Swapping residues in a nanobody against a RES family NAD+ phosphorylase

The target is the RES family NAD+ phosphorylase from Omnitrophica bacterium.

Target sequence: MEVFRVAREAYKTDLSGTGARINGGRWNSPGKAVLYTSENRSLAILETLVHITSRTVTSDLWIATLDIPESVRIDHLNVVKLPSNWNRFRAPLEVVQIGNRWLSEGKTLGLRVPSVLAEQESNILLNPHHPEMDQVEITDVRRLRVDGRLLRPLNRL

Starting nanobody, numbered sequentially: QVQLVETGGGLVQPGGSLRLSCTASGFTFNEGKMHWVRQAPGKGLEWLSSIFVDGSGPSYADSVKGRFTISRDNAKNTLYLQMNSLQPDDTAVYFCARAEMFGLSYEIGYWGQGTQVTVSS

Here is the predicted structure of the unmutated complex.
């Protein structure tokens, strides 16, 4: 399967999950490495654009395609078990702990989770310390140009 | 022109205390989460502590919880780490780091040059 990741040039081929290890994310606490990817290019782009605060960042965006062999198992999160507030802007602790448990169990390379931005679509968490991570290949890396119409402010919200 | 400058390191005896400071320039300090990390001799980077932009939600690695306290002064563009009950295992170069929000996770955008902390009799 293919998954997609948008990054700045300095990190365009970085699969270490170091940013999430330092910062945490929706599905992990600080101190735990996770590589966040999306199942679609458009979702990876959308996930990036909602947090852009400076036009200068948009000139340094790259999109990577990763190939995950079909023999590699990706778990699916049971969405019925999510708390009702799972999609809050700041992730509830329950949501973060779901990812923390998946990492500590270490059974699978990946976990498929719903996107807050498009809840019928998925982001794919990858555990960079899982033995199967060395089977993941970067198959393409290219500069991402953001159409200026996507950067217009929404002044009436 | 972006700079993070750590100060306050030095030699201290076991059980002692140090206060680290990190002064920021060249970016908007009060818009991002800040972190302390360290690198001990022969080891990789270890995350220690983080604090949100509004000073809320300080978090700590288990190895330092209860001994270290993170704080920030947004008016002075300064991040602090109070380190108490220091032990020889705390010997490392200490770095402050600025996270930038980027899609689903953060990327570390800026690092300081580090300050050496040595705990030894």
């Amino acid at each position: 399967m293919e998954v997609f990741r948008v990054a700045r040039e300095a990190y365009k081929t970085d699969l270490s999950g170091t940013g999430a290890r330092i910062n945490g994310g929706r599905w992990n606490s600080p101190g735990k490495a996770v590589l966040y990817t999306s199942e679609n290019r458009s979702l990876a782009i959308l996930e990036t654009l909602v947090h852009i605060t400076s036009r200068t960042v948009t000139s340094d965006l790259w999109i990577a395609t990763l190939d995950i062999p079909e023999s590699v198992r990706i778990d699916h999160l049971n969405v019925v078990k999510l708390p009702s507030n799972w999609n809050r802007f700041r992730a509830p602790l329950e949501v973060v702990q779901i990812g923390n448990r998946w990492l500590s169990e270490g059974k699978t390379l990946g976990l498929r989770v719903p996107s807050v931005l498009a809840e019928q679509e998925s982001n794919i968490l990858l555990n960079p310390h899982h033995p199967e991570m060395d089977q993941v290949e970067i198959t393409d890396v290219r500069r991402l140009r953001v159409d200026g119409r996507l950067l217009r402010p929404l002044n009436r919200l | 022109q972006v700079q993070l400058v750590e100060t306050g390191g030095g030699l201290v005896q076991p059980g002692g205390s140090l206060r680290l400071s990190c002064t920021a320039s060249g970016f908007t300090f009060n818009e991002g989460k800040m972190h302390w990390v360290r690198q001990a001799p022969g080891k990789g980077l270890e995350w220690l502590s983080s604090i949100f932009v509004d000073g809320s939600g300080p978090s700590y690695a288990d190895s330092v919880k209860g001994r270290f306290t993170i704080s920030r002064d947004n008016a002075k563009n300064t991040l602090y780490l109070q380190m108490n009950s220091l032990q020889p295992d705390d010997t490392a170069v200490y770095f402050c780091a600025r996270a930038e929000m980027f899609g689903l996770s953060y990327e570390i955008g800026y690092w300081g040059q580090g300050t050496q902390v040595t705990v030894s009799s």

All structures and effects on binding described here are computed predictions, with nothing measured at the bench.

The first variant pairs S50→M with M101→H in the nanobody, and it underperforms the starting design in silico. Originally, S50 in CDR2 grazes target I22, while M101 in CDR3 rests against target H51. The variant cannot be placed reliably, so its new contacts are unknown, and the starting design remains the incumbent.

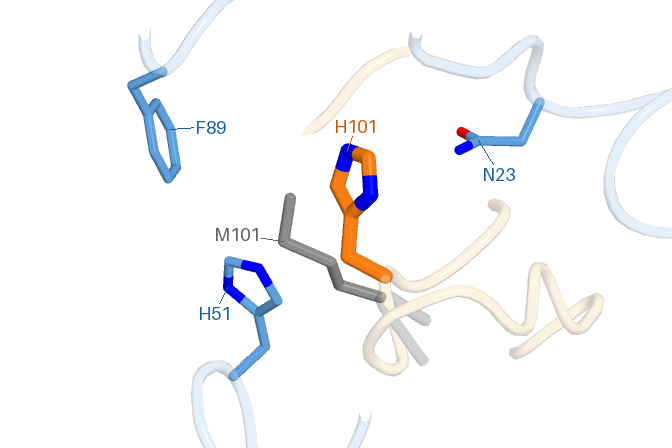
M101→H near target N23, H51 and F89, with the old side chain gray, the new one orange and target residues blue. The close-ups each come from a single predicted structure, whose polar contacts are dashed; some don't hold up in repeat predictions, and the text doesn't count them.

With A99→Y and L104→Y, predicted affinity is lower. In the incumbent's CDR3, A99 lies against target N23, and L104 nestles among target Y36, E47 and N123. Tyrosine may be too large for either spot, but there is no trustworthy pose to check.

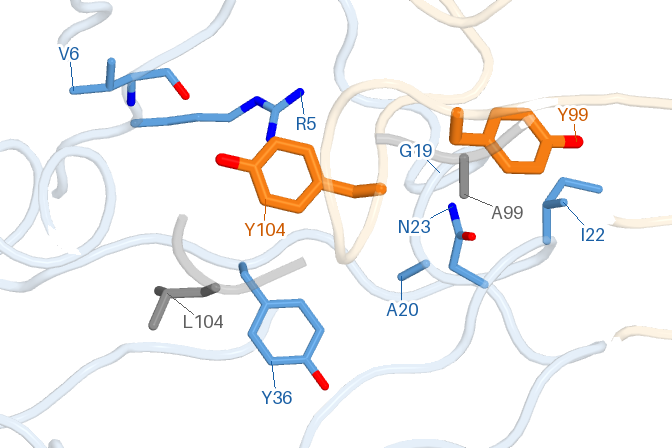
L104→Y and A99→Y overlaid on the earlier pose, near target A20, I22, N23 and Y36.

K33→L with E107→D is less likely to bind, by the model. K33 in CDR1 hydrogen-bonds to the backbone of target N23, and E107 in CDR3 forms salt bridges with target R5 and R8. The new arrangement is uncertain, but leucine's side chain cannot donate that bond, and aspartate may fall short of the arginines.

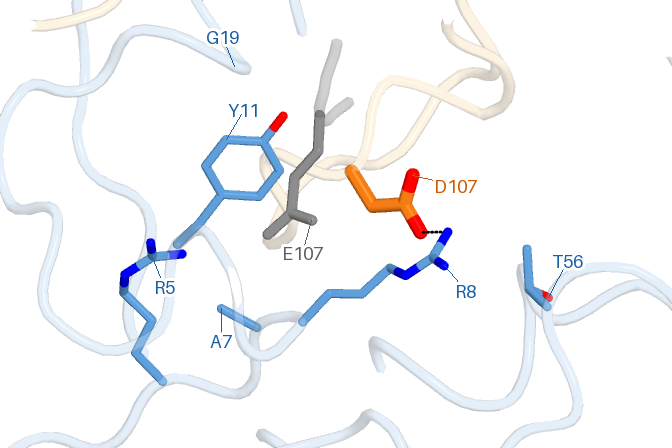
E107→D beside target R5, R8 and Y11.

Combining K33→D, S50→G and A99→T also underperforms in silico. The original residues all face target I22 or N23, and the variant finds no convincing pose. Reversing the lysine's charge or crowding the alanine's space could be responsible.

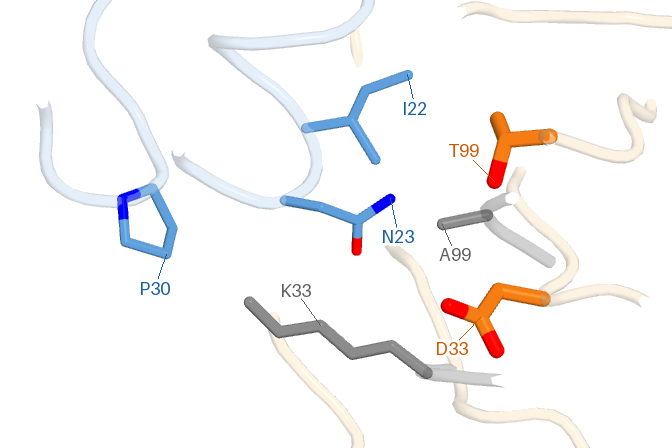
A99→T and K33→D with target I22, N23 and P30.

The modelled interface deteriorates with M101→V, G103→Y and L104→I. In the incumbent, M101 leans on target H51, the G103 backbone hydrogen-bonds to that histidine, and L104 meets target Y36. Replacing glycine and adding β-branched neighbours may distort CDR3, though the resulting complex is too uncertain to tell.

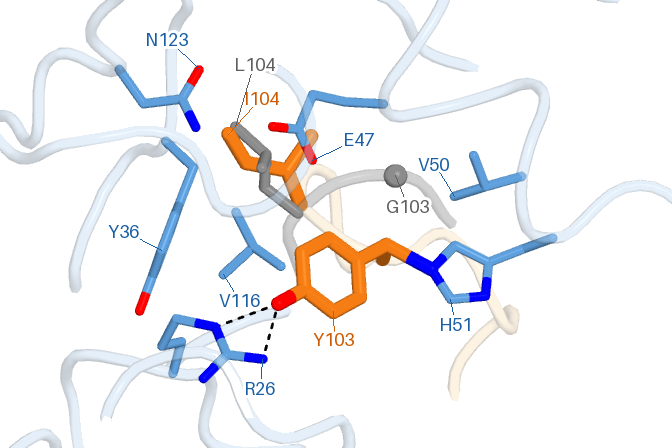
L104→I and G103→Y among target Y36, E47, H51 and N123.

For H35→N with A99→N, predicted affinity is lower. H35 in CDR1 lies against target I22 and N23, hydrogen-bonding to the former's backbone and to N23, which A99 also touches. The asparagines may not reproduce that fit, but no dependable pose emerges.

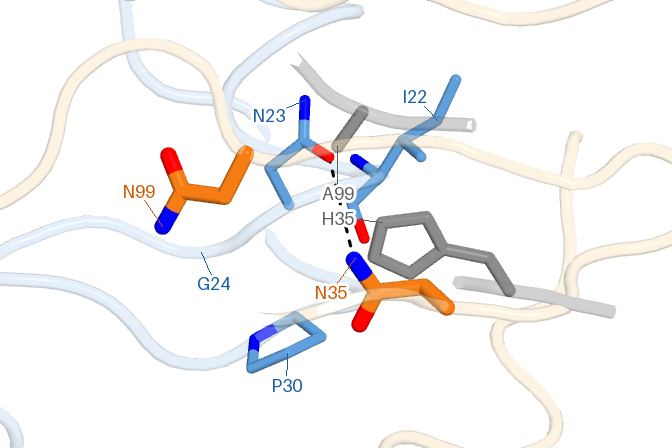
H35→N and A99→N near target I22, N23 and G24.

F29→S with G57→E outperforms the starting design in silico and becomes the incumbent. Position 29 in CDR1 has no persistent target contact before or after, and E57 in CDR2 only brushes target R88 and R90. Elsewhere, the L104 backbone gains a hydrogen bond to target R26, and the Y106 backbone to target N23 and G24, while H35 lets go of target I22 and E107 loses its bridge to target R5. This suggests that the loops resettle indirectly, through either swap or both.

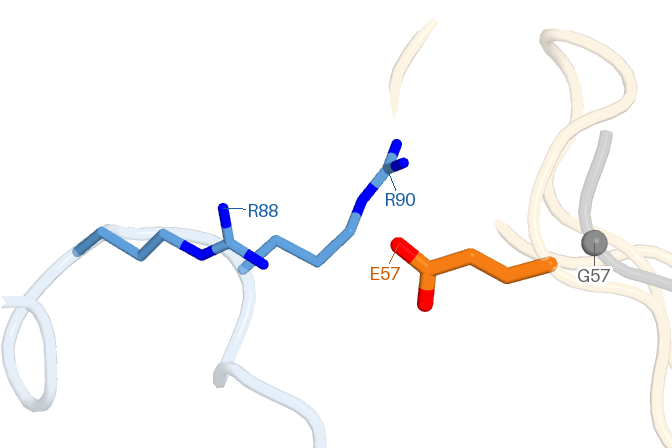
G57→E beside target R88 and R90.

With E57→G, M101→R and G109→Q, the modelled interface improves, and all three are carried forward. R101 keeps the contact with target H51 and reaches target F89, lying against it and hydrogen-bonding to its backbone. Q109 skims target R8 and V57, and binder S105 takes over from Y106 in bonding to the backbone of target G24. The credit cannot be divided, but the glutamate at 57 appears dispensable.

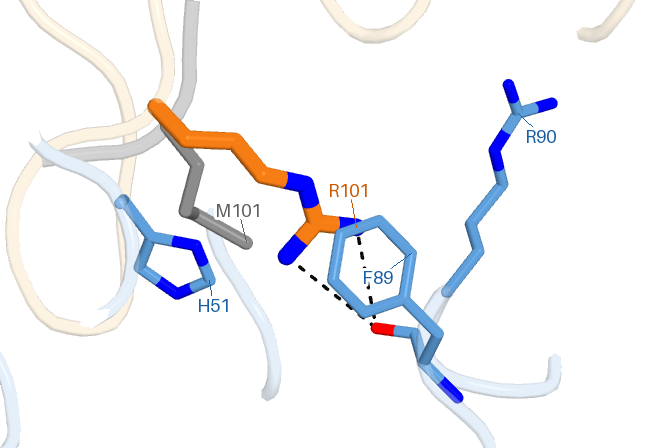
M101→R with target H51, F89 and R90.

R101→P alone gives higher predicted affinity and a new incumbent. Proline still touches target H51 but gives up F89, while the backbone of binder G26 gains a hydrogen bond to target R55. Binder W47 and F102 lose contact with target I22 and R8, respectively. The contacts hardly explain the gain; perhaps the compact, constrained proline holds CDR3 in a suitable shape.

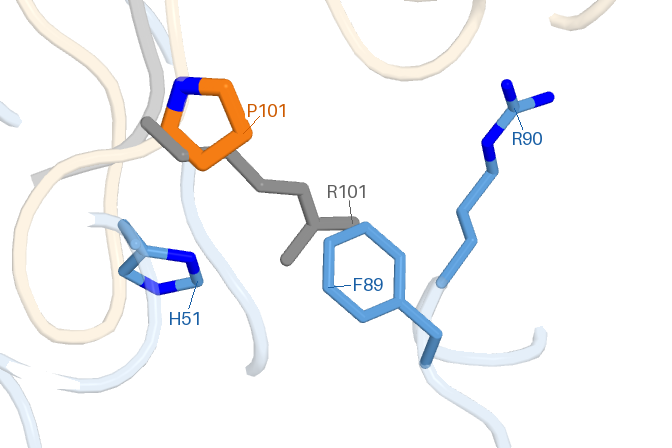
R101→P beside target H51, F89 and R90.

E31→D with Q109→R leaves predicted affinity about level, so the incumbent stays. Either acid at CDR1 position 31 rests on target F89. R109 brings a positive charge close to target R8, and the bond from binder G26 to target R55 disappears, without an evident net cost.

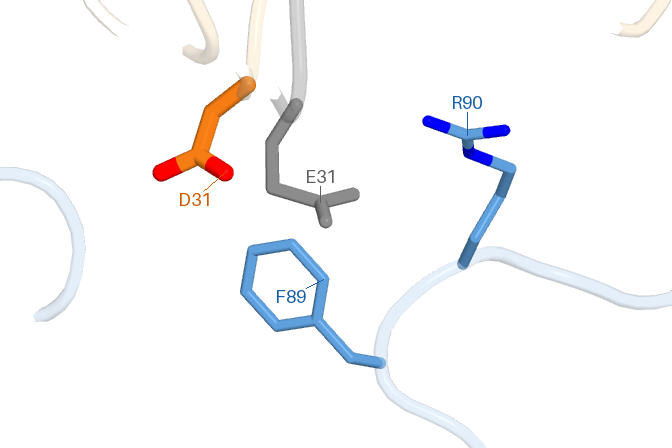
E31→D near target F89 and R90.

On introducing S56→D and P101→Y, the modelled interface deteriorates sharply. Locally both look attractive: D56 in CDR2 turns a hydrogen bond with target R90 into a salt bridge, and Y101 touches target F89 as well as H51. However, binder G26 and S105 lose their hydrogen bonds to target R55 and G24, which may outweigh the added contacts.

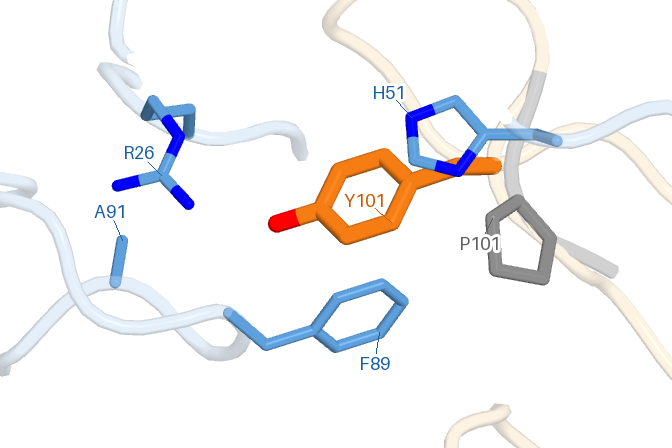
P101→Y among target R26, H51, F89 and A91.

P101→Y by itself is far less likely to bind than the incumbent, by the model, so the previous drop needs no help from D56. The same hydrogen bonds vanish, although F102 gains contact with target V6 and R8. A bulky, rigid ring probably shifts the loop in a way that proline or a flexible chain does not.

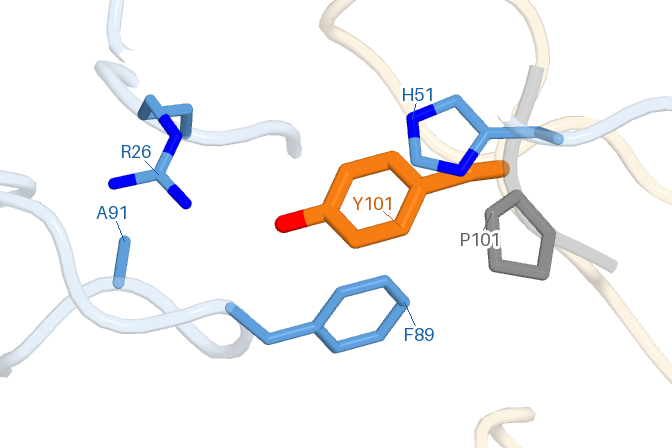
P101→Y as a lone swap, with target R26, H51, F89 and A91.

H35→T with S50→M performs about the same in silico and is not kept. T35 abandons the histidine's hydrogen bond and packing with target N23, while M50 reaches that residue where serine did not. One may compensate for the other, or neither may matter much here.

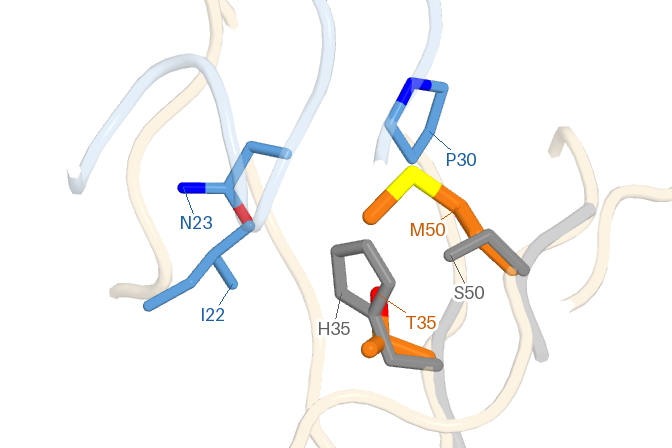
S50→M and H35→T near target I22, N23 and P30.

Taken alone, E31→D leaves the modelled interface essentially unchanged, and the incumbent stands. Aspartate meets target F89 as glutamate does, so the length of this acid seems unimportant.

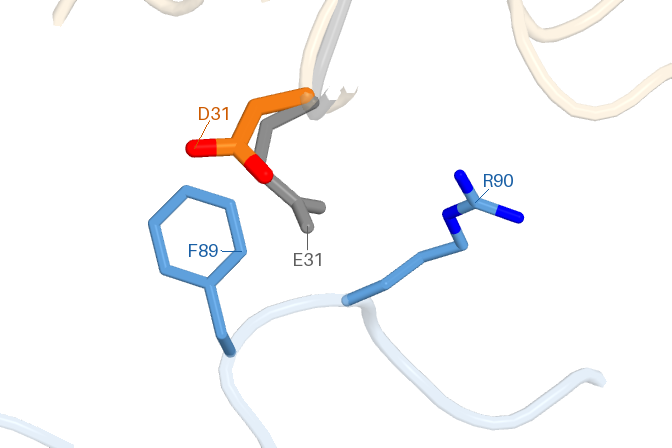
E31→D as a lone swap, beside target F89 and R90.

Predicted affinity is far lower with S59→R, S105→L and Y106→D. In the incumbent, S59 merely grazes target P30, whereas S105 bonds to the backbone of target G24 and touches target Y36, and Y106 lies against target N23. Losing that hydroxyl and ring is a plausible cause, but the swaps are not separated and the variant has no reliable placement.

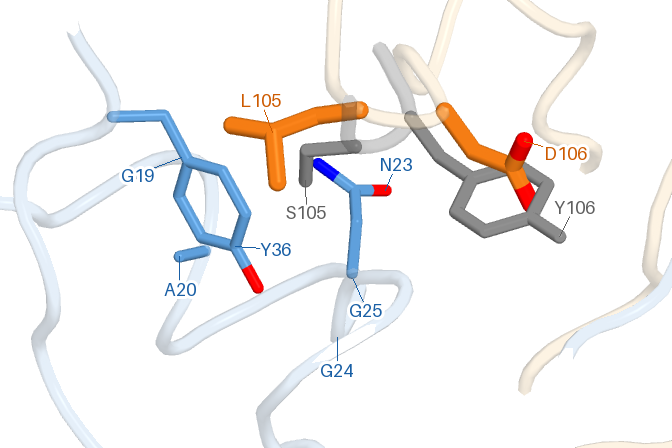
S105→L and Y106→D among target A20, N23, G24 and Y36.

E31→D with E107→G underperforms heavily in silico. D31 retains target F89, but G107 loses both the packing and the salt bridge with target R8 and only brushes target N23. Because E31→D alone is neutral, the loss points to position 107, probably through the missing charge pair or a looser loop.

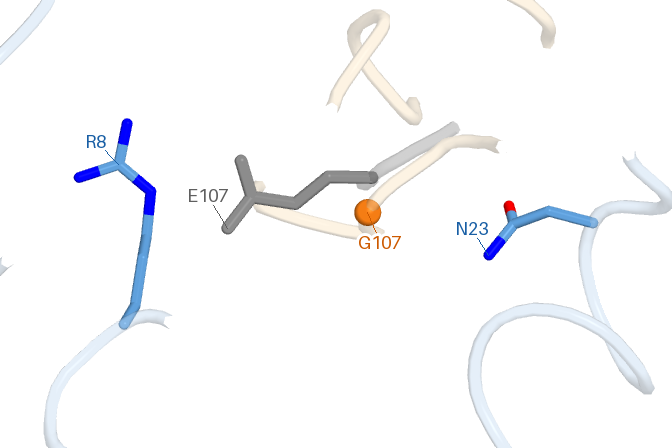
E107→G with target R8 and N23.

The best design overall carries F29→S, M101→P and G109→Q. Its predicted affinity is far higher than the starting design's, and its interface is modelled with confidence.

Its sequence: QVQLVETGGGLVQPGGSLRLSCTASGFTSNEGKMHWVRQAPGKGLEWLSSIFVDGSGPSYADSVKGRFTISRDNAKNTLYLQMNSLQPDDTAVYFCARAEPFGLSYEIQYWGQGTQVTVSS

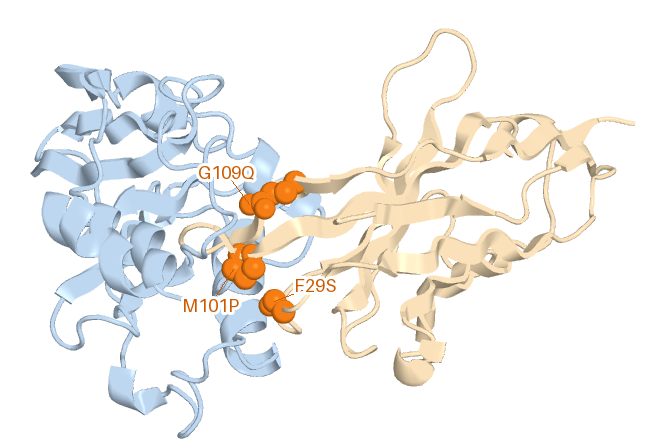
The whole complex, with the target pale blue, the nanobody pale orange and side chains that differ from the start as orange spheres.

Against this target, the predictions favor an interface led by CDR3. They prefer proline at 101 beside target H51, and retain G103 for its backbone bond to that histidine. Hydrophobic F102 sits against target A7, T48 and L61, and L104 against target R26, Y36, E47 and N123. A small hydroxyl at 105 serves target G24, an aromatic at 106 covers target N23, and glutamate at 107 pairs with target R8. The evidence is cleanest for 101 and 107; the rest comes from contacts and combined swaps.

Around that loop, binder K33 and H35 hold target N23, while F52, D54 and S56 offer target R90 an aromatic ring, an acid and a hydroxyl. S29 and Q109 accompany predicted gains, though neither is tested alone, and position 31 accepts either acid. The predictions argue against tyrosine at 101, removing the acid at 107 and rewriting several central CDR3 residues at once.